# An antibody Fv against a winged helix-turn-helix domain

The target was a winged helix-turn-helix domain-containing protein from Gammaproteobacteria, possibly one domain of a longer chain.

Target sequence: AGQGNPISLTRKEFLLLWLLASRAGEIVPRTAIASEVWGINFDSETNTVDVAIRRLRAKVDDPFEKKLIMTVRGMGYRLQAE

Starting Fv: VH: QVQLVESGGGLVKPGGSLRLSCVSSGFIINKYWMSWVRQAPGGGLEWVANIFAYVPVIYYVDSVKGRFTSSRDNTKNSLFLQLNSLRAEDTGIYYCTRDAKSSHNWGQGTLVTVSS VL: DVVLTQSPLSLPVILGQPASISCRSSQSLLRPFRPEELNWFQQRPGQSPRRLIYKVSNRDSGVPERFSGSGSGTDFTLEISRVEAEDVGIYYCMQSLEILQTFGQGTKVEIK

The site combined helical residues, including F14, L17, W18, A21, R23 and E36, with loop residues such as I7, L9, L68 and E82. Numbering runs sequentially along each chain. Antibody residues carry a VH or VL label, and unlabelled residues belong to the target.

All structures and binding effects here were computed, and none was measured in a laboratory. Each candidate was compared with the parent sequence, the best design up to that point. The starting Fv had no reliably modelled position on the target.

## CDR-H2 and the VL loops

VH F52L moved predicted binding downward. It replaced an aromatic ring in CDR-H2 with a smaller, branched side chain. Neither version docked convincingly, so contacts could not explain the decline.

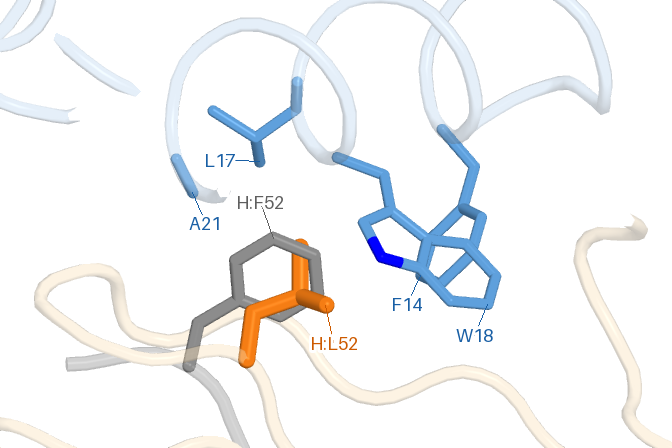
VH F52L is shown near target F14, L17, W18 and A21, with the old side chain gray, the new one orange and target residues blue. These views use one predicted model apiece and draw its polar contacts as dashes; some don't hold up in repeat predictions, and the text doesn't count them.

Following VH F52V+V55L+Y59L, the modelled complex was less stable. The CDR-H2 mutations kept the loop hydrophobic but removed two rings. The placement remained uncertain, and no single mutation could be blamed.

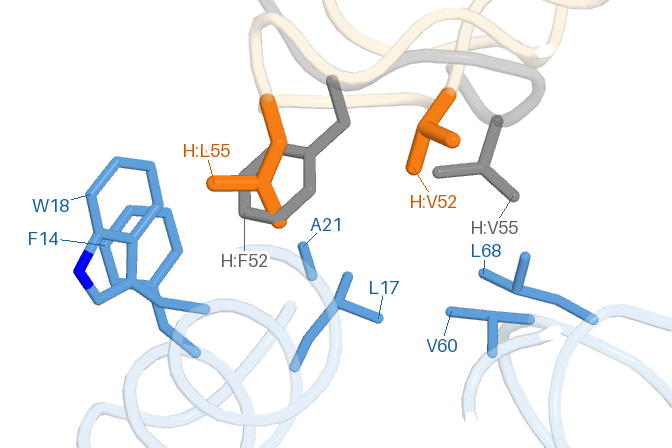
VH F52V and V55L are shown with target F14, L17, W18, A21, V60 and L68.

The predicted affinity with VL R31H trailed that of the parent sequence. Histidine is shorter than arginine and usually uncharged, but without a dependable structure this CDR-L1 result had no clear explanation.

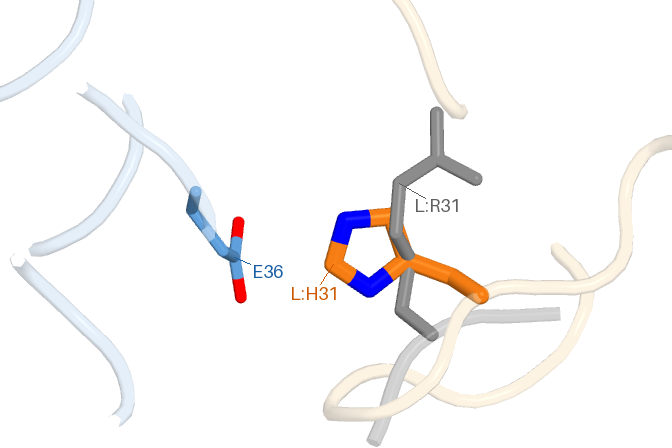
VL R31H is shown with target E36.

VL I99W left predicted binding about level. The larger side chain in CDR-L3 did not settle the Fv on the target, and the starting design remained the parent sequence.

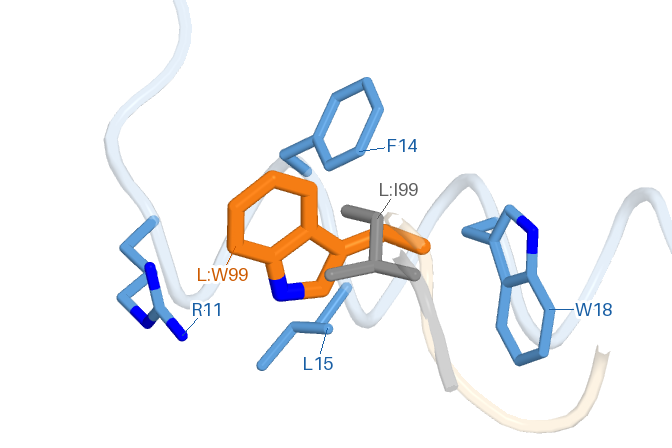
VL I99W is shown with target R11, F14, L15 and W18.

Following VL E98Q, the modelled complex was about equally stable. The neutral amide grazed W18, where no contact could previously be assigned, but the mutation was not kept.

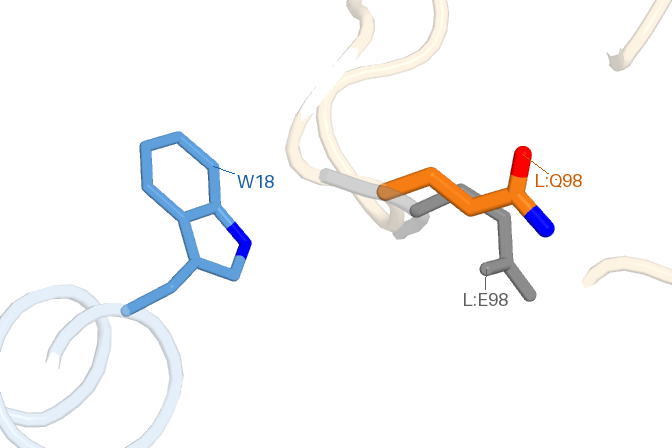
VL E98Q is shown with target W18.

## CDR-H1 and the surrounding loops

The predicted affinity with VH W33L far exceeded that of the parent sequence. The Fv now took up a defined position, with the CDR-H1 leucine packed against W18. The original tryptophan may have been too bulky to admit the target's own indole ring, whereas leucine could offer a hydrophobic surface and still leave room. This candidate became the parent sequence.

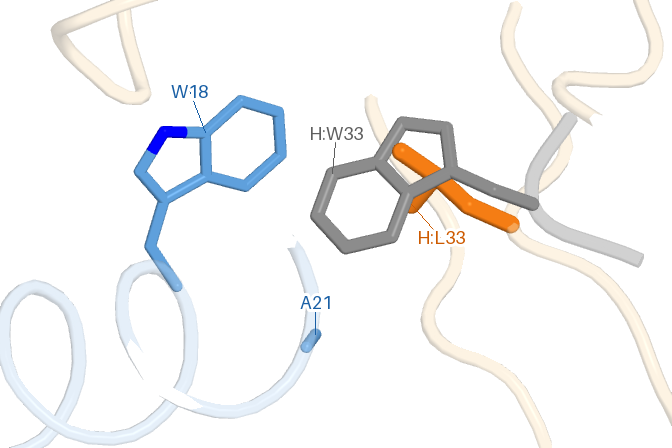
VH W33L is shown with target W18 and A21.

VH Y54V+I58L with VL R34Y made little difference to predicted binding. VH V54 still lay against L68, and VH L58 brushed P6 as well as F14. VL R34 had formed a salt bridge with E36 and a hydrogen bond to S22. Tyrosine lost both, kept the packing on L19 and R23, and added packing on A32 and E36.

Elsewhere, VL K55 approached the like-charged R23, while VH V55, VL R31 and VL F33 each lost a contact. The new packing may have offset these costs, but the mutations were not kept.

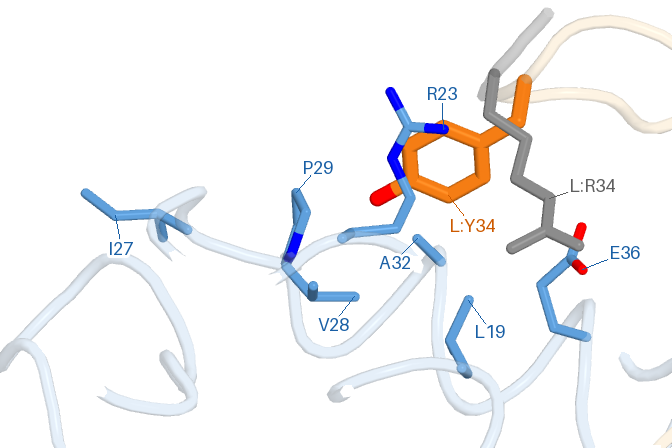
VL R34Y is shown with target L19, R23, A32 and E36.

Following VL F33D+E98G+Q101S, the modelled complex was less stable. VL F33 had packed on T31, A32 and F42 and made a backbone hydrogen bond to R23. Aspartate replaced these with a salt bridge to R23, but also sat close to the negative E36. VL G98 still grazed W18, while VL S101 lost the glutamine's packing on that ring.

VH Y54 gained contacts with L79 and A81, but CDR-H2 lost its hold on A21, V60 and the I7 backbone. The new salt bridge apparently could not repay the combined losses.

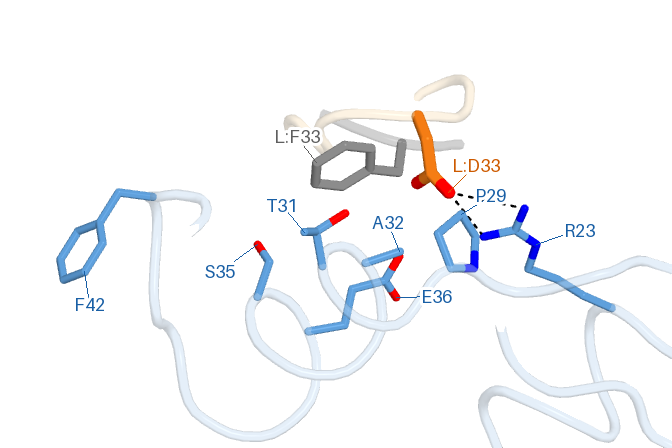
VL F33D is shown with target R23, T31, A32, E36 and F42.

The predicted affinity with VH K31Q+Y54F and VL I99V roughly equalled that of the parent sequence. VH Q31 gave up the lysine's faint contact with E82, while VH F54 kept L68 and reached A81 and E82. The smaller VL V99 still packed on W18, although VL R34 came away from R23. Both hydrophobic replacements seemed tolerable in this combination, which was not carried forward.

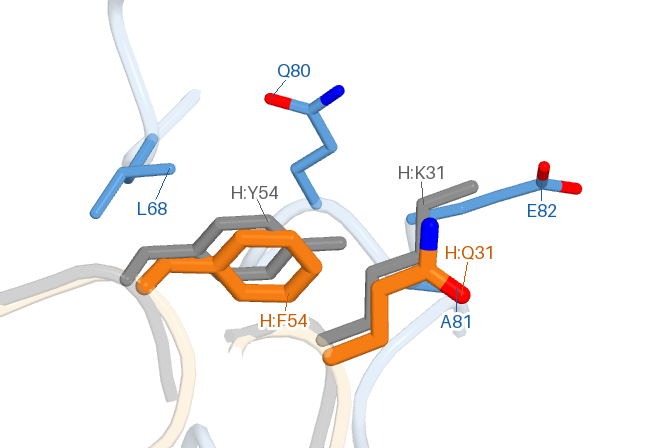
VH Y54F and K31Q are shown with target L68, Q80, A81 and E82.

## CDR-L3

VL S96N moved predicted binding downward. Serine had made a backbone hydrogen bond to W18, which asparagine only brushed. VL R34 also lost its packing on L19 and R23, and new contacts from VH Y59 to R11 and VL I99 to F14 did not compensate. The larger side chain probably shifted the loop out of hydrogen-bonding position.

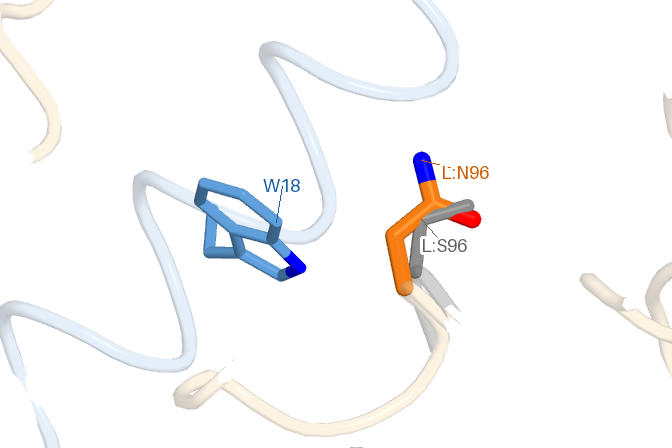
VL S96N is shown with target W18.

Following VL I99E, the modelled complex was far less stable. Isoleucine had packed against W18, and with glutamate the Fv no longer docked reliably. A carboxylate is costly to strip of water, so it probably suited this nonpolar contact much less than isoleucine or the earlier valine.

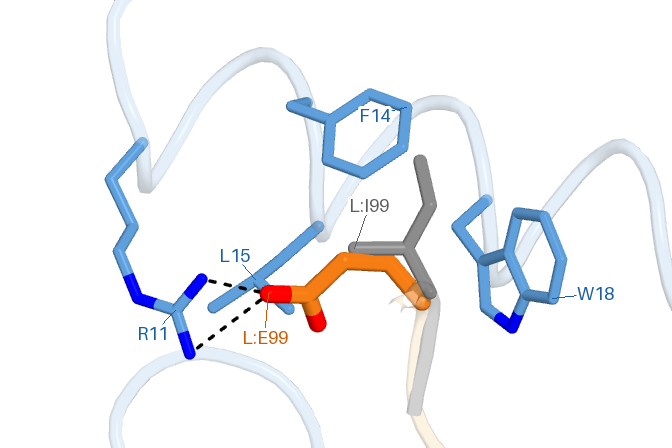
VL I99E is shown with target R11, F14, L15 and W18.

## CDR-H2 and its partner loops

The predicted affinity with VH Y59W exceeded that of the parent sequence. Both residues packed on F14, and the only other difference was that VL R34 lost contact with L19. The contacts alone did not explain the gain, though the broader indole may have covered F14 better. This candidate became the parent sequence.

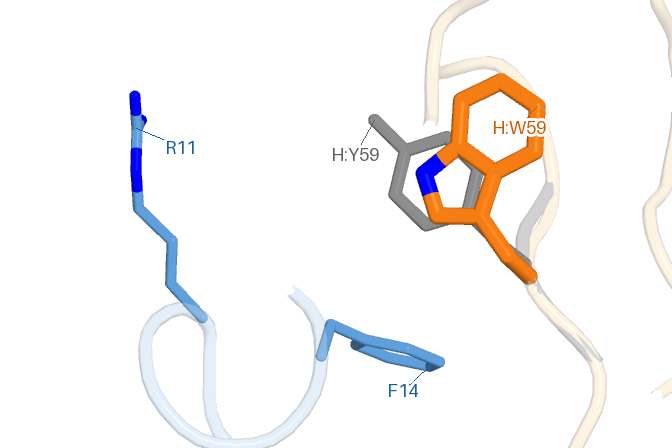
VH Y59W is shown with target R11 and F14.

VH P56E left predicted binding about level. Proline had packed on N5, I7 and F64. Glutamate lost that packing but preserved the backbone-to-backbone hydrogen bond with I7, while VH V55 shifted from F64 to L68. The backbone pairing therefore seemed to matter more than the proline ring. The parent sequence stayed unchanged.

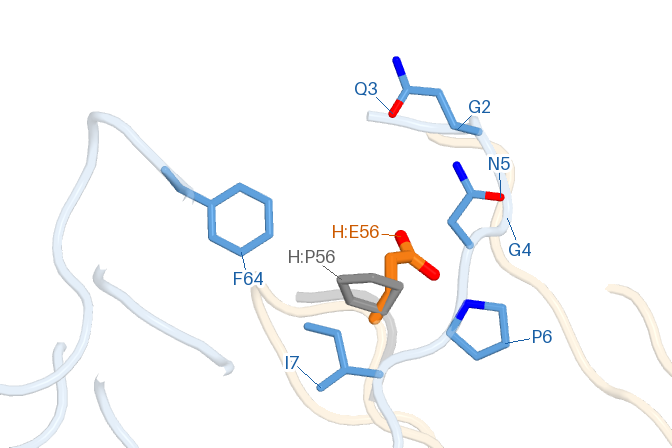
VH P56E is shown with target N5, P6, I7 and F64.

Following VH P56E+D99S with VL F33G, the modelled complex was more stable. VH E56 again kept the I7 bond, and VH V55 again moved to L68. VH position 99, in CDR-H3, had no lasting target contact as either residue. VL G33 merely grazed R23, giving up the phenylalanine's backbone bond there and its packing on A32. VH K31 lost a salt bridge to E82, VH Y54 left K66, and VL R34 had its positive charge close to that of R23.

These contacts did not account for the improvement. Since VH P56E alone had been neutral, the gain presumably involved one or both of the other mutations, perhaps through loop shape or removal of a charge. All three were carried forward.

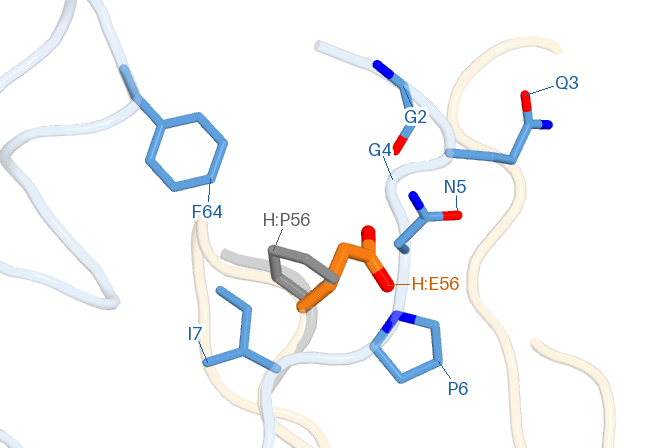
VH P56E is shown with target N5, P6, I7 and F64.

The predicted affinity with VH F52I fell far below that of the parent sequence. Phenylalanine had packed against F14, L17, W18 and A21, and isoleucine left the Fv without a credible placement. Together with the earlier leucine and valine candidates, this suggested that the patch needed a broad, flat ring and that hydrophobicity alone was insufficient.

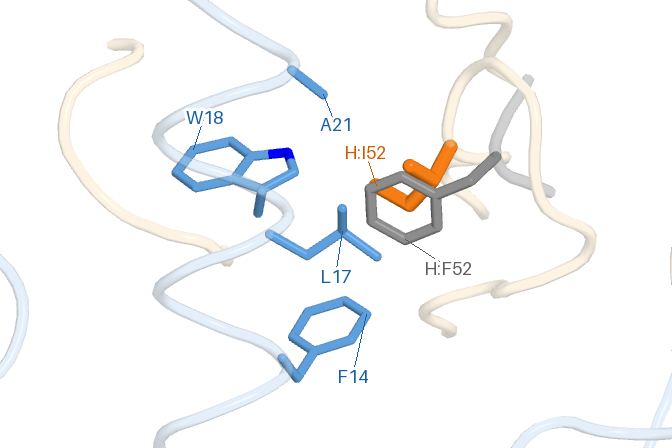
VH F52I is shown with target F14, L17, W18 and A21.

VH E56S with VL E98S+Q101S moved predicted binding sharply downward. VH S56 kept the I7 bond and added packing on P6. VL S98 made a backbone hydrogen bond to W18, which the glutamate had only brushed, and VH N50 also packed on W18. However, VL S101 barely reached the ring that glutamine had packed against.

The contacts explained little of so large a drop. VL Q101S appeared in both this candidate and an earlier unfavorable one, making it a suspect, but it was never tested alone.

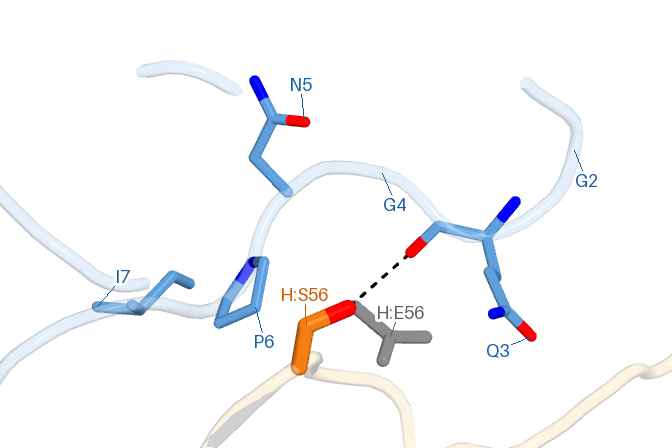
VH E56S is shown with target N5, P6 and I7.

## The whole interface

The best design carried VH W33L+P56E+Y59W+D99S and VL F33G. It had a confidently modelled interface and far better predicted binding than the starting Fv.

Final Fv: VH: QVQLVESGGGLVKPGGSLRLSCVSSGFIINKYLMSWVRQAPGGGLEWVANIFAYVEVIWYVDSVKGRFTSSRDNTKNSLFLQLNSLRAEDTGIYYCTRSAKSSHNWGQGTLVTVSS VL: DVVLTQSPLSLPVILGQPASISCRSSQSLLRPGRPEELNWFQQRPGQSPRRLIYKVSNRDSGVPERFSGSGSGTDFTLEISRVEAEDVGIYYCMQSLEILQTFGQGTKVEIK

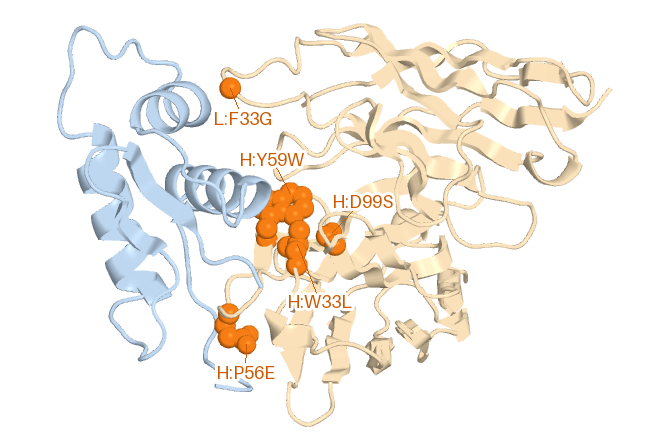
The final complex is shown with the target pale blue, the Fv pale orange and side chains that differ from the start as orange spheres.

The predictions favored an interface built around W18 and the neighbouring hydrophobic patch of F14, L17 and A21. W18 was best served by a moderately sized leucine at VH 33, a nonpolar residue at VL 99 and probably the full glutamine at VL 101. It also took backbone hydrogen bonds from VL L97 and the small VL S96. The patch favored phenylalanine at VH 52 and tryptophan at VH 59, with VH V57 bridging to I7 and L9.

The edges appeared more forgiving. VH 56 paired with the I7 backbone as proline, glutamate or serine, and L68 accepted several hydrophobic residues at VH 54, beside VH V55. VL R31 and R34 met E36, although its salt bridge with VL R34 seemed replaceable.

The predictions argued against tryptophan at VH 33, aliphatic replacements at VH 52, asparagine at VL 96 and a negative charge at VL 99. Less certainly, they also disfavored shortening VL Q101.